The target is a TetR family transcriptional regulator from Levilactobacillus.

Target sequence: MEADAQRLQTEIKLQRAFIKLVGEQGFERVTVRQLTTEAQINRGTFYLHYLDKFDLLTRYENDLVNQVHLIFQQYPKPTATQAGAKDAFSQLFRYLYRQWQLAVILLESPASQLTKRIKPLILEVIGQPKTTLIPADYARELVAQGVLDFIRFWLTQTPVQSPQQAYTIFTRSRELSPAQLLN

Starting binder sequence: RGFFRGRNYTEEQKRRVLFSLGEDIVDVAKILAENAEKMSEEERKEYLEDLIELIEEFIELASL

Structure prediction before any mutation:
Amino acid sequence: MEADAQRLQTEIKLQRAFIKLVGEQGFERVTVRQLTTEAQINRGTFYLHYLDKFDLLTRYENDLVNQVHLIFQQYPKPTATQAGAKDAFSQLFRYLYRQWQLAVILLESPASQLTKRIKPLILEVIGQPKTTLIPADYARELVAQGVLDFIRFWLTQTPVQSPQQAYTIFTRSRELSPAQLLN
Amino acid sequence: RGFFRGRNYTEEQKRRVLFSLGEDIVDVAKILAENAEKMSEEERKEYLEDLIELIEEFIELASL
Repeated sequence: MEADAQRLQTEIKLQRAFIKLVGEQGFERVTVRQLTTEAQINRGTFYLHYLDKFDLLTRYENDLVNQVHLIFQQYPKPTATQAGAKDAFSQLFRYLYRQWQLAVILLESPASQLTKRIKPLILEVIGQPKTTLIPADYARELVAQGVLDFIRFWLTQTPVQSPQQAYTIFTRSRELSPAQLLN
Repeated sequence: RGFFRGRNYTEEQKRRVLFSLGEDIVDVAKILAENAEKMSEEERKEYLEDLIELIEEFIELASL
């Protein structure tokens, strides 16, 4: 069934409430009453679609993970020597920027499985290196975790930089040793 | 009335919703206890009515 305008409005209000309340008090202190009051919906409407706040959290995680998965299927994977503006990671940055308020809340919340669910997708898209100067397992871990660490840092800045600027910094940092970065 | 009627919850799903309603009940009770001196009569009445509704919802679901 197509979502009607009322259902879409309800979901927008509920997501806005979720971002606000989790940002203000942390996920563990959020209650369904607080969510519905802030979203200006009644509890019956909430329970029509969700069991509790964990069900809502899982729904937002699923939406983000599914979109990241789709991006990684549609765009070329990054190369070890050069990152193109149209590769999978540049498109990931663009997508997360469009959703940055929700992404920040999920990346920073201990209750969220977002990071644990995205990392395997990153590992899959980077694949196995043909040649490495270090063992492939170390290289893959460092690349995948580095992407996640960069995204987390970027999206928590005030203000959040454009995805284009962030991706330029990211790709440039990948060309530099730690000594070069700190020089 | 019949807020949860027609919902085919498993026992685990029912427990999750009951727990969520319980958290709401505690939240309202704390607001009332902590803000009694600052709260208008109309605000207090609104919170008490909400508390009653939450308890009724809890009882309804627990009875199913």

All structures and binding changes described here are computational predictions, not measurements.

Tyrosine in place of the binder's Gln13 is expected to lower affinity for the target. Gln13, in the first helix, rests against target Leu51, whereas the tyrosine meets Leu48 and the binder docks differently. The ring may be too bulky for the original arrangement.

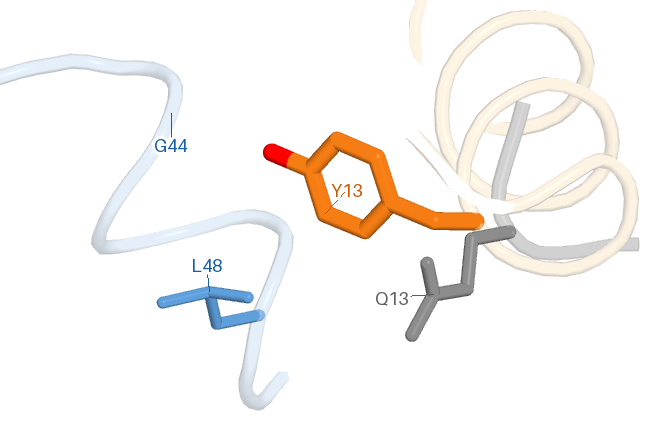
Tyrosine (orange) in place of Gln13 (gray, old binder overlaid on the new pose), with target Gly44 and Leu48 (blue). Throughout, dashed lines are the polar contacts of just the one model drawn; the text goes by what most predictions agree on, which may be fewer bonds.

The binding prediction for isoleucine in place of Phe3 is a gain. Both side chains, in the binder's N-terminal loop, lie against target Arg43 and Gly44. The smaller, branched one may fit more comfortably, though the contacts do not show why. This mutant becomes the best design so far, and Ile3 is carried forward.

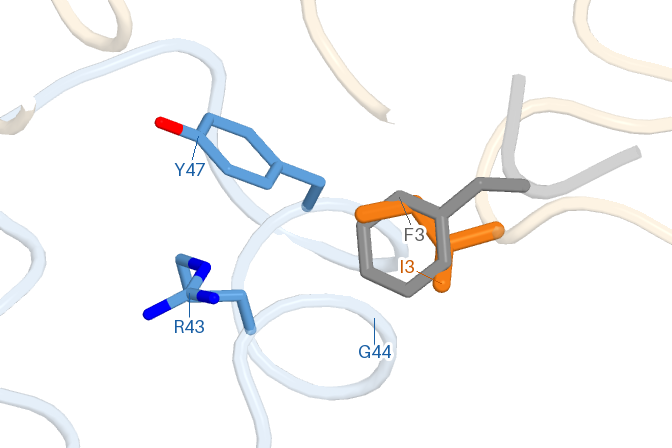
Isoleucine in place of Phe3, with target Arg43, Gly44 and Tyr47.

With arginine in place of Gly2, isoleucine in place of Val17, asparagine in place of Ser20 and arginine in place of the binder's Tyr47, modelled binding is far weaker than in the best design so far. Arg2 makes no lasting contact, while Ile17 and Asn20 keep their predecessors' partners. The binder's Arg47 puts positive charge beside target Arg33, where the tyrosine had rested, and Asp24 and Asp27 each lose a hydrogen bond to the target. Repulsion is a plausible cause, but no substitution is isolated.

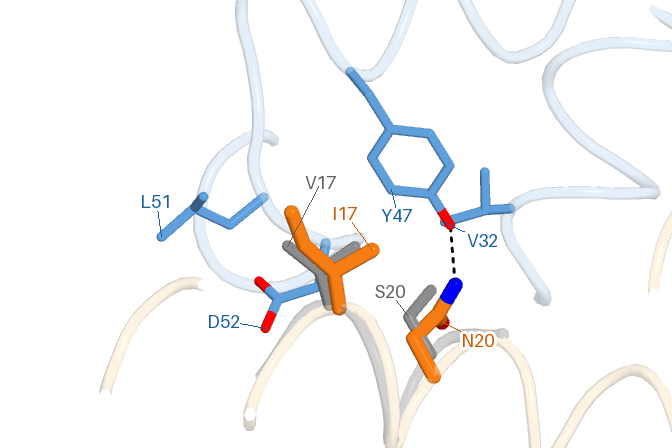
Asparagine in place of Ser20 and isoleucine in place of Val17, with target Val32, Tyr47, Leu51 and Asp52.

Histidine in place of Arg7, alanine in place of Ser20, glutamate in place of Asp50 and valine in place of Glu57 are together expected to lower affinity sharply. No reliable binding arrangement emerges. The original residues supply hydrogen bonds to target Tyr47 and salt bridges to Arg33 and Arg43, so several polar links are at risk at once.

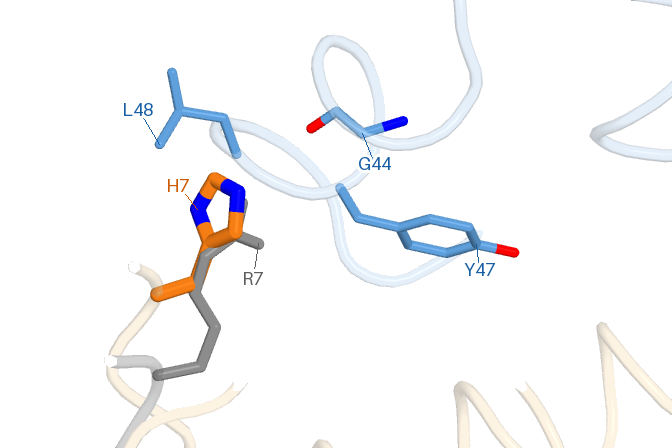
Histidine in place of Arg7, overlaid on the earlier pose, with target Gly44, Tyr47 and Leu48.

For leucine in place of Val17, the prediction is a loss of binding. Leucine still touches target Tyr47 and Leu51, but the binder's Ser20 and Leu21 lose their hold on Tyr47, and Asp50 loses its salt bridge to Arg43. The longer side chain may displace its neighbors, at a cost that new contacts elsewhere do not repay.

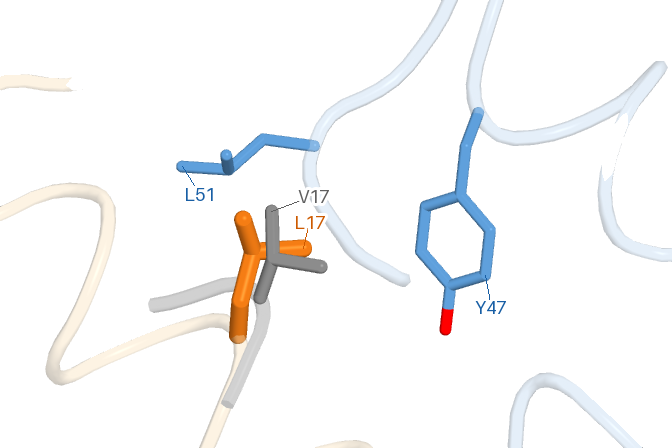
Leucine in place of Val17, with target Tyr47 and Leu51.

The mutant with glutamate in place of Asp50 is predicted to bind about as well as the best design so far. Either acid reaches from the second helix to form salt bridges with target Arg33 and Arg43, suggesting that charge matters more than length here. Asp50 is retained.

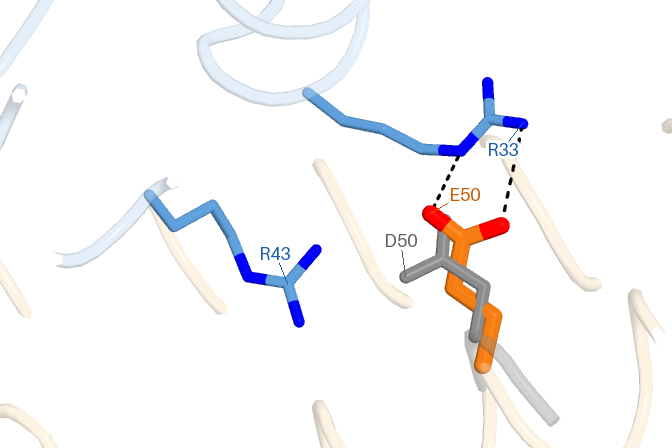
Glutamate in place of Asp50, with target Arg33 and Arg43.

Leucine in place of Ser20 is expected to reduce affinity. The serine's hydrogen bond to target Tyr47 gives way to nonpolar contact with Tyr47 and Leu51. The binder shifts, and its Ile3 and Phe4 change partners, so the added bulk appears to unsettle the loop's fit.

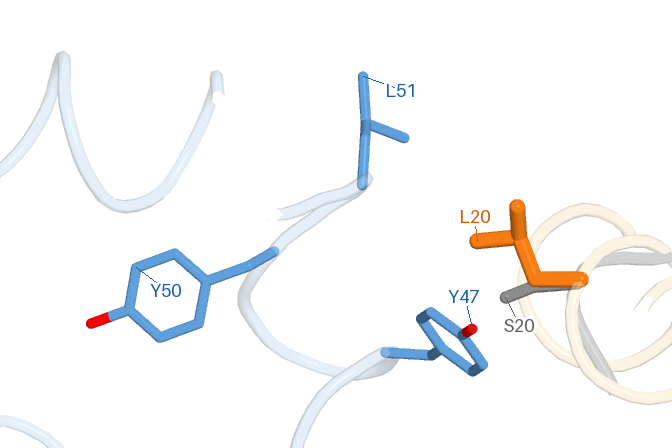
Leucine in place of Ser20, with the old binder overlaid on the new pose and target Tyr47, Tyr50 and Leu51.

The prediction for alanine in place of Leu21, glutamate in place of Asp24, leucine in place of Val28 and glutamine in place of Glu53 is a large loss. Ala21 still touches target Tyr47. Asp24 had hydrogen-bonded to the backbone of target Val32 and Arg33, but Glu24 keeps only the Val32 bond and pairs with Arg43. Leu28 moves from Arg33 to Thr31, and neutral Gln53 gives up a salt bridge to Arg43. The binder shifts, and the cost cannot be assigned to any one substitution.

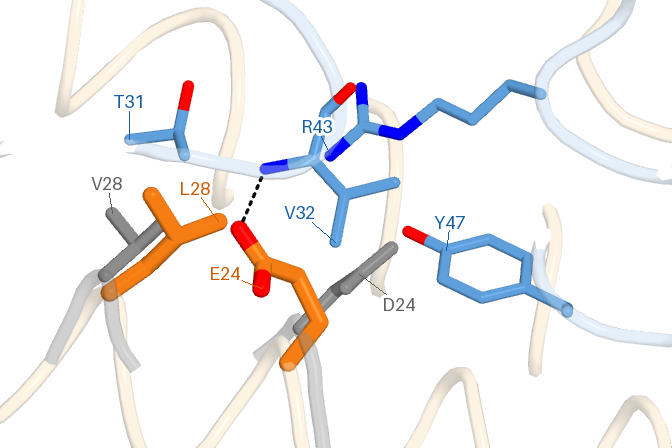
Glutamate in place of Asp24 and leucine in place of Val28, with the old binder overlaid on the new pose and target Thr31, Val32, Arg43 and Tyr47.

With valine in place of Ile3, asparagine in place of Arg7, serine in place of Glu23 and asparagine in place of Leu54, computed binding is weaker. Val3 only grazes the target, and Asn7 loses the arginine's contacts. Ser23 and Asn54 gain hydrogen bonds to target Asp52 and Arg33, but the binder shifts, drawing its Tyr9, Gln13 and Arg16 off target Leu51. The new bonds apparently do not compensate.

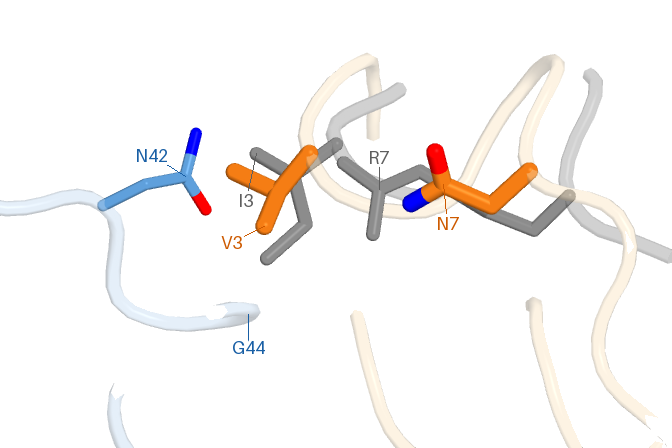
Valine in place of Ile3 and asparagine in place of Arg7, with the old binder overlaid on the new pose and target Asn42 and Gly44.

Histidine in place of Asp24 is expected to lower affinity greatly, and no dependable docking is found. The short carboxylate in the first helix is well suited to accepting hydrogen bonds from the backbone of target Val32 and Arg33. A larger, mostly neutral ring probably cannot reproduce that geometry.

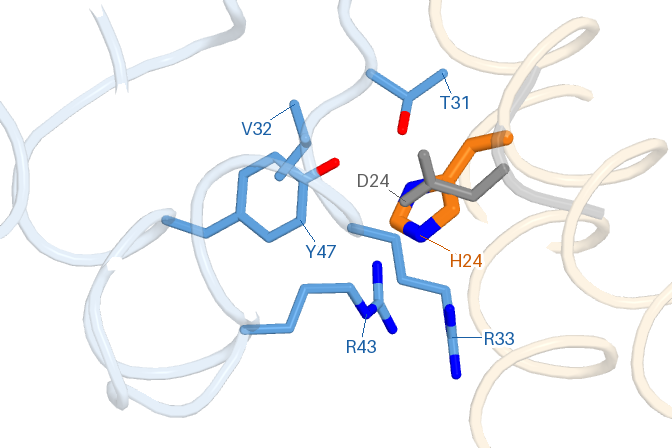
Histidine in place of Asp24, with target Thr31, Val32, Arg33, Arg43 and Tyr47.

The binding prediction for tyrosine in place of Arg7 is a large loss. The tyrosine keeps this loop position's contact with target Leu48 but loses the hydrogen bond to the backbone of Tyr47. Arginine's long, flexible hydrogen-bond donor seems to offer something that bulk alone does not.

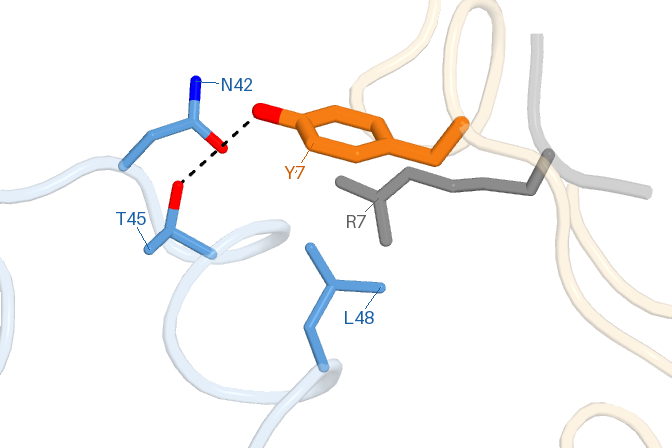
Tyrosine in place of Arg7, with the old binder overlaid on the new pose and target Asn42, Thr45 and Leu48.

A mutant with arginine in place of Gln13, leucine in place of Val17, glutamate in place of Asp24 and threonine in place of Leu54 is predicted to bind far more weakly than the best design so far. The binder shifts, and Arg13 takes over Arg7's bond to the target Tyr47 backbone. Leu17 keeps the valine's partners, Glu24 again misses the target Arg33 backbone, and Thr54 scarcely reaches Arg43. Leu17 is unfavorable alone, but the other substitutions may add to the loss.

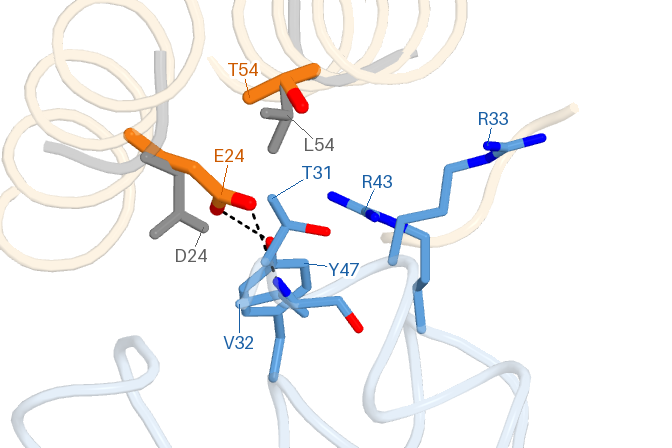
Glutamate in place of Asp24 and threonine in place of Leu54, with the old binder overlaid on the new pose and target Thr31, Val32, Arg33, Arg43 and Tyr47.

Tyrosine in place of Phe4 is expected to cut affinity sharply. Both rings lie against target Tyr47, although the neighboring Ile3 loses contact with target Arg43. The added hydroxyl may disturb the loop, but the contacts explain little of so large an effect.

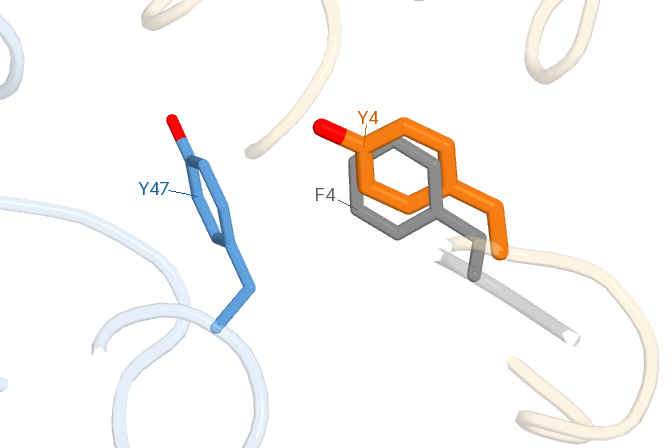
Tyrosine in place of Phe4, with target Tyr47.

For isoleucine in place of Tyr9, the predicted result is a large loss. The tyrosine reaches from the loop to target Leu51, while the shorter isoleucine makes no stable contact. The binder's Arg7 and Leu21 also come away from target Leu48 and Tyr47, suggesting that the ring helps position its surroundings.

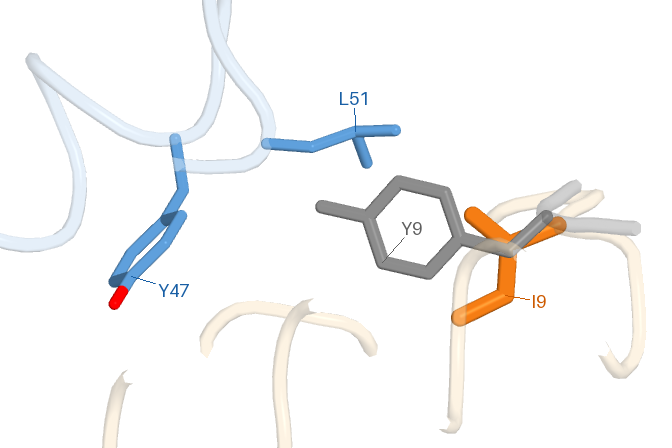
Isoleucine in place of Tyr9, with target Tyr47 and Leu51.

With isoleucine in place of Phe4, serine in place of Arg7, serine in place of Asp27 and tryptophan in place of Glu57, modelled binding is far weaker. Ile4 and Ser7 disengage, and Ser27 trades target Thr31 and Gln34 for a hydrogen bond to Arg33. Trp57 gives up the salt bridge to Arg43 and spreads across Arg43, Gly44 and Tyr47, the surface formerly held by the binder's Ile3 and Phe4. Loss of the loop's grip probably contributes.

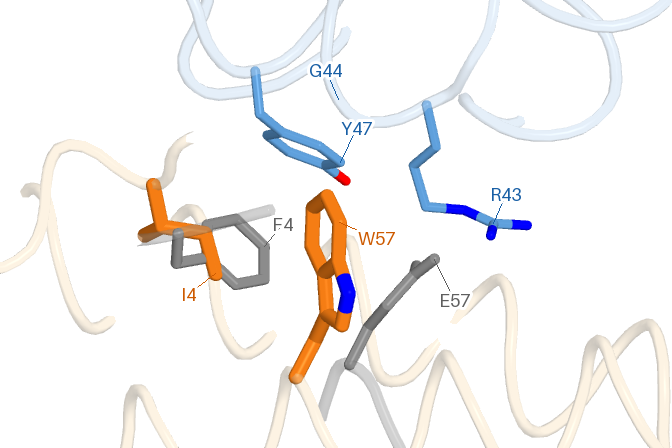
Tryptophan in place of Glu57 and isoleucine in place of Phe4, with target Arg43, Gly44 and Tyr47.

Isoleucine in place of Asp24 is expected to lower affinity greatly. As with histidine, no credible docking results. A nonpolar side chain cannot hydrogen-bond to the backbone of target Val32 and Arg33, which supports an anchoring role for the aspartate.

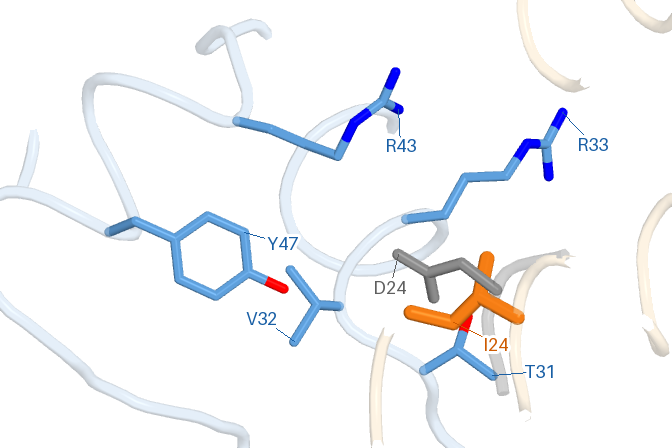
Isoleucine in place of Asp24, overlaid on the earlier pose, with target Thr31, Val32, Arg33, Arg43 and Tyr47.

The binding prediction for glutamate in place of Asp27, glycine in place of Ala36, alanine in place of Glu37 and lysine in place of Glu46 is a gain. Glu27 keeps the aspartate's contacts with target Thr31 and Gln34, adds a hydrogen bond to Thr31 and forms a salt bridge with Arg33. The other three positions make no lasting target contact before or after. The longer acid is the likeliest contributor, though it is not tested alone. All four substitutions are carried forward.

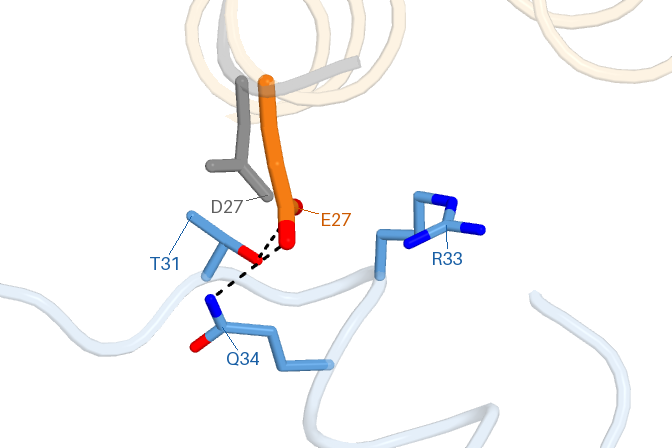
Glutamate in place of Asp27, with target Thr31, Arg33 and Gln34.

The best design overall combines Ile3 with Glu27, Gly36, Ala37 and Lys46. It has a confidently modelled interface and is predicted to bind far better than the starting binder.

Final binder sequence: RGIFRGRNYTEEQKRRVLFSLGEDIVEVAKILAENGAKMSEEERKKYLEDLIELIEEFIELASL

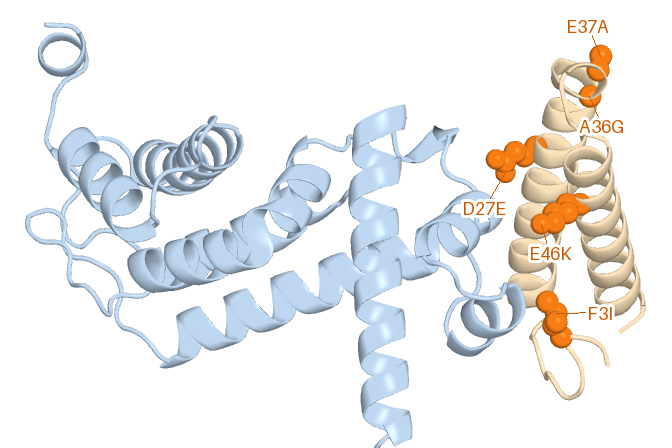
The final complex, with the target pale blue, the binder pale orange and the side chains that differ from the start shown as orange spheres.

Against this target, the predictions favor a binder that meets Arg33 and Arg43 with acids. Aspartate at binder position 24 appears to anchor the interface on the backbone of target Val32 and Arg33, and every mutant that replaces it fares far worse. Glutamate at 27, either acid at 50, and Glu53 and Glu57 complete this charged face, with Val28 and Leu54 resting against the two arginines.

Around target Gly44, Tyr47, Leu48 and Leu51, the predictions favor closely sized side chains. The binder's loop does best with isoleucine at 3, phenylalanine at 4, arginine at 7 and tyrosine at 9. Its first helix is suited by compact Val17 and hydrogen-bonding Ser20, flanked by Gln13, Leu21 and Arg16, which pairs with target Asp52. The predictions argue against extra bulk at binder positions 13, 17 and 20, a ring hydroxyl at 4, loss of the long side chains at 7 and 9 and, more tentatively, positive charge beside target Arg33.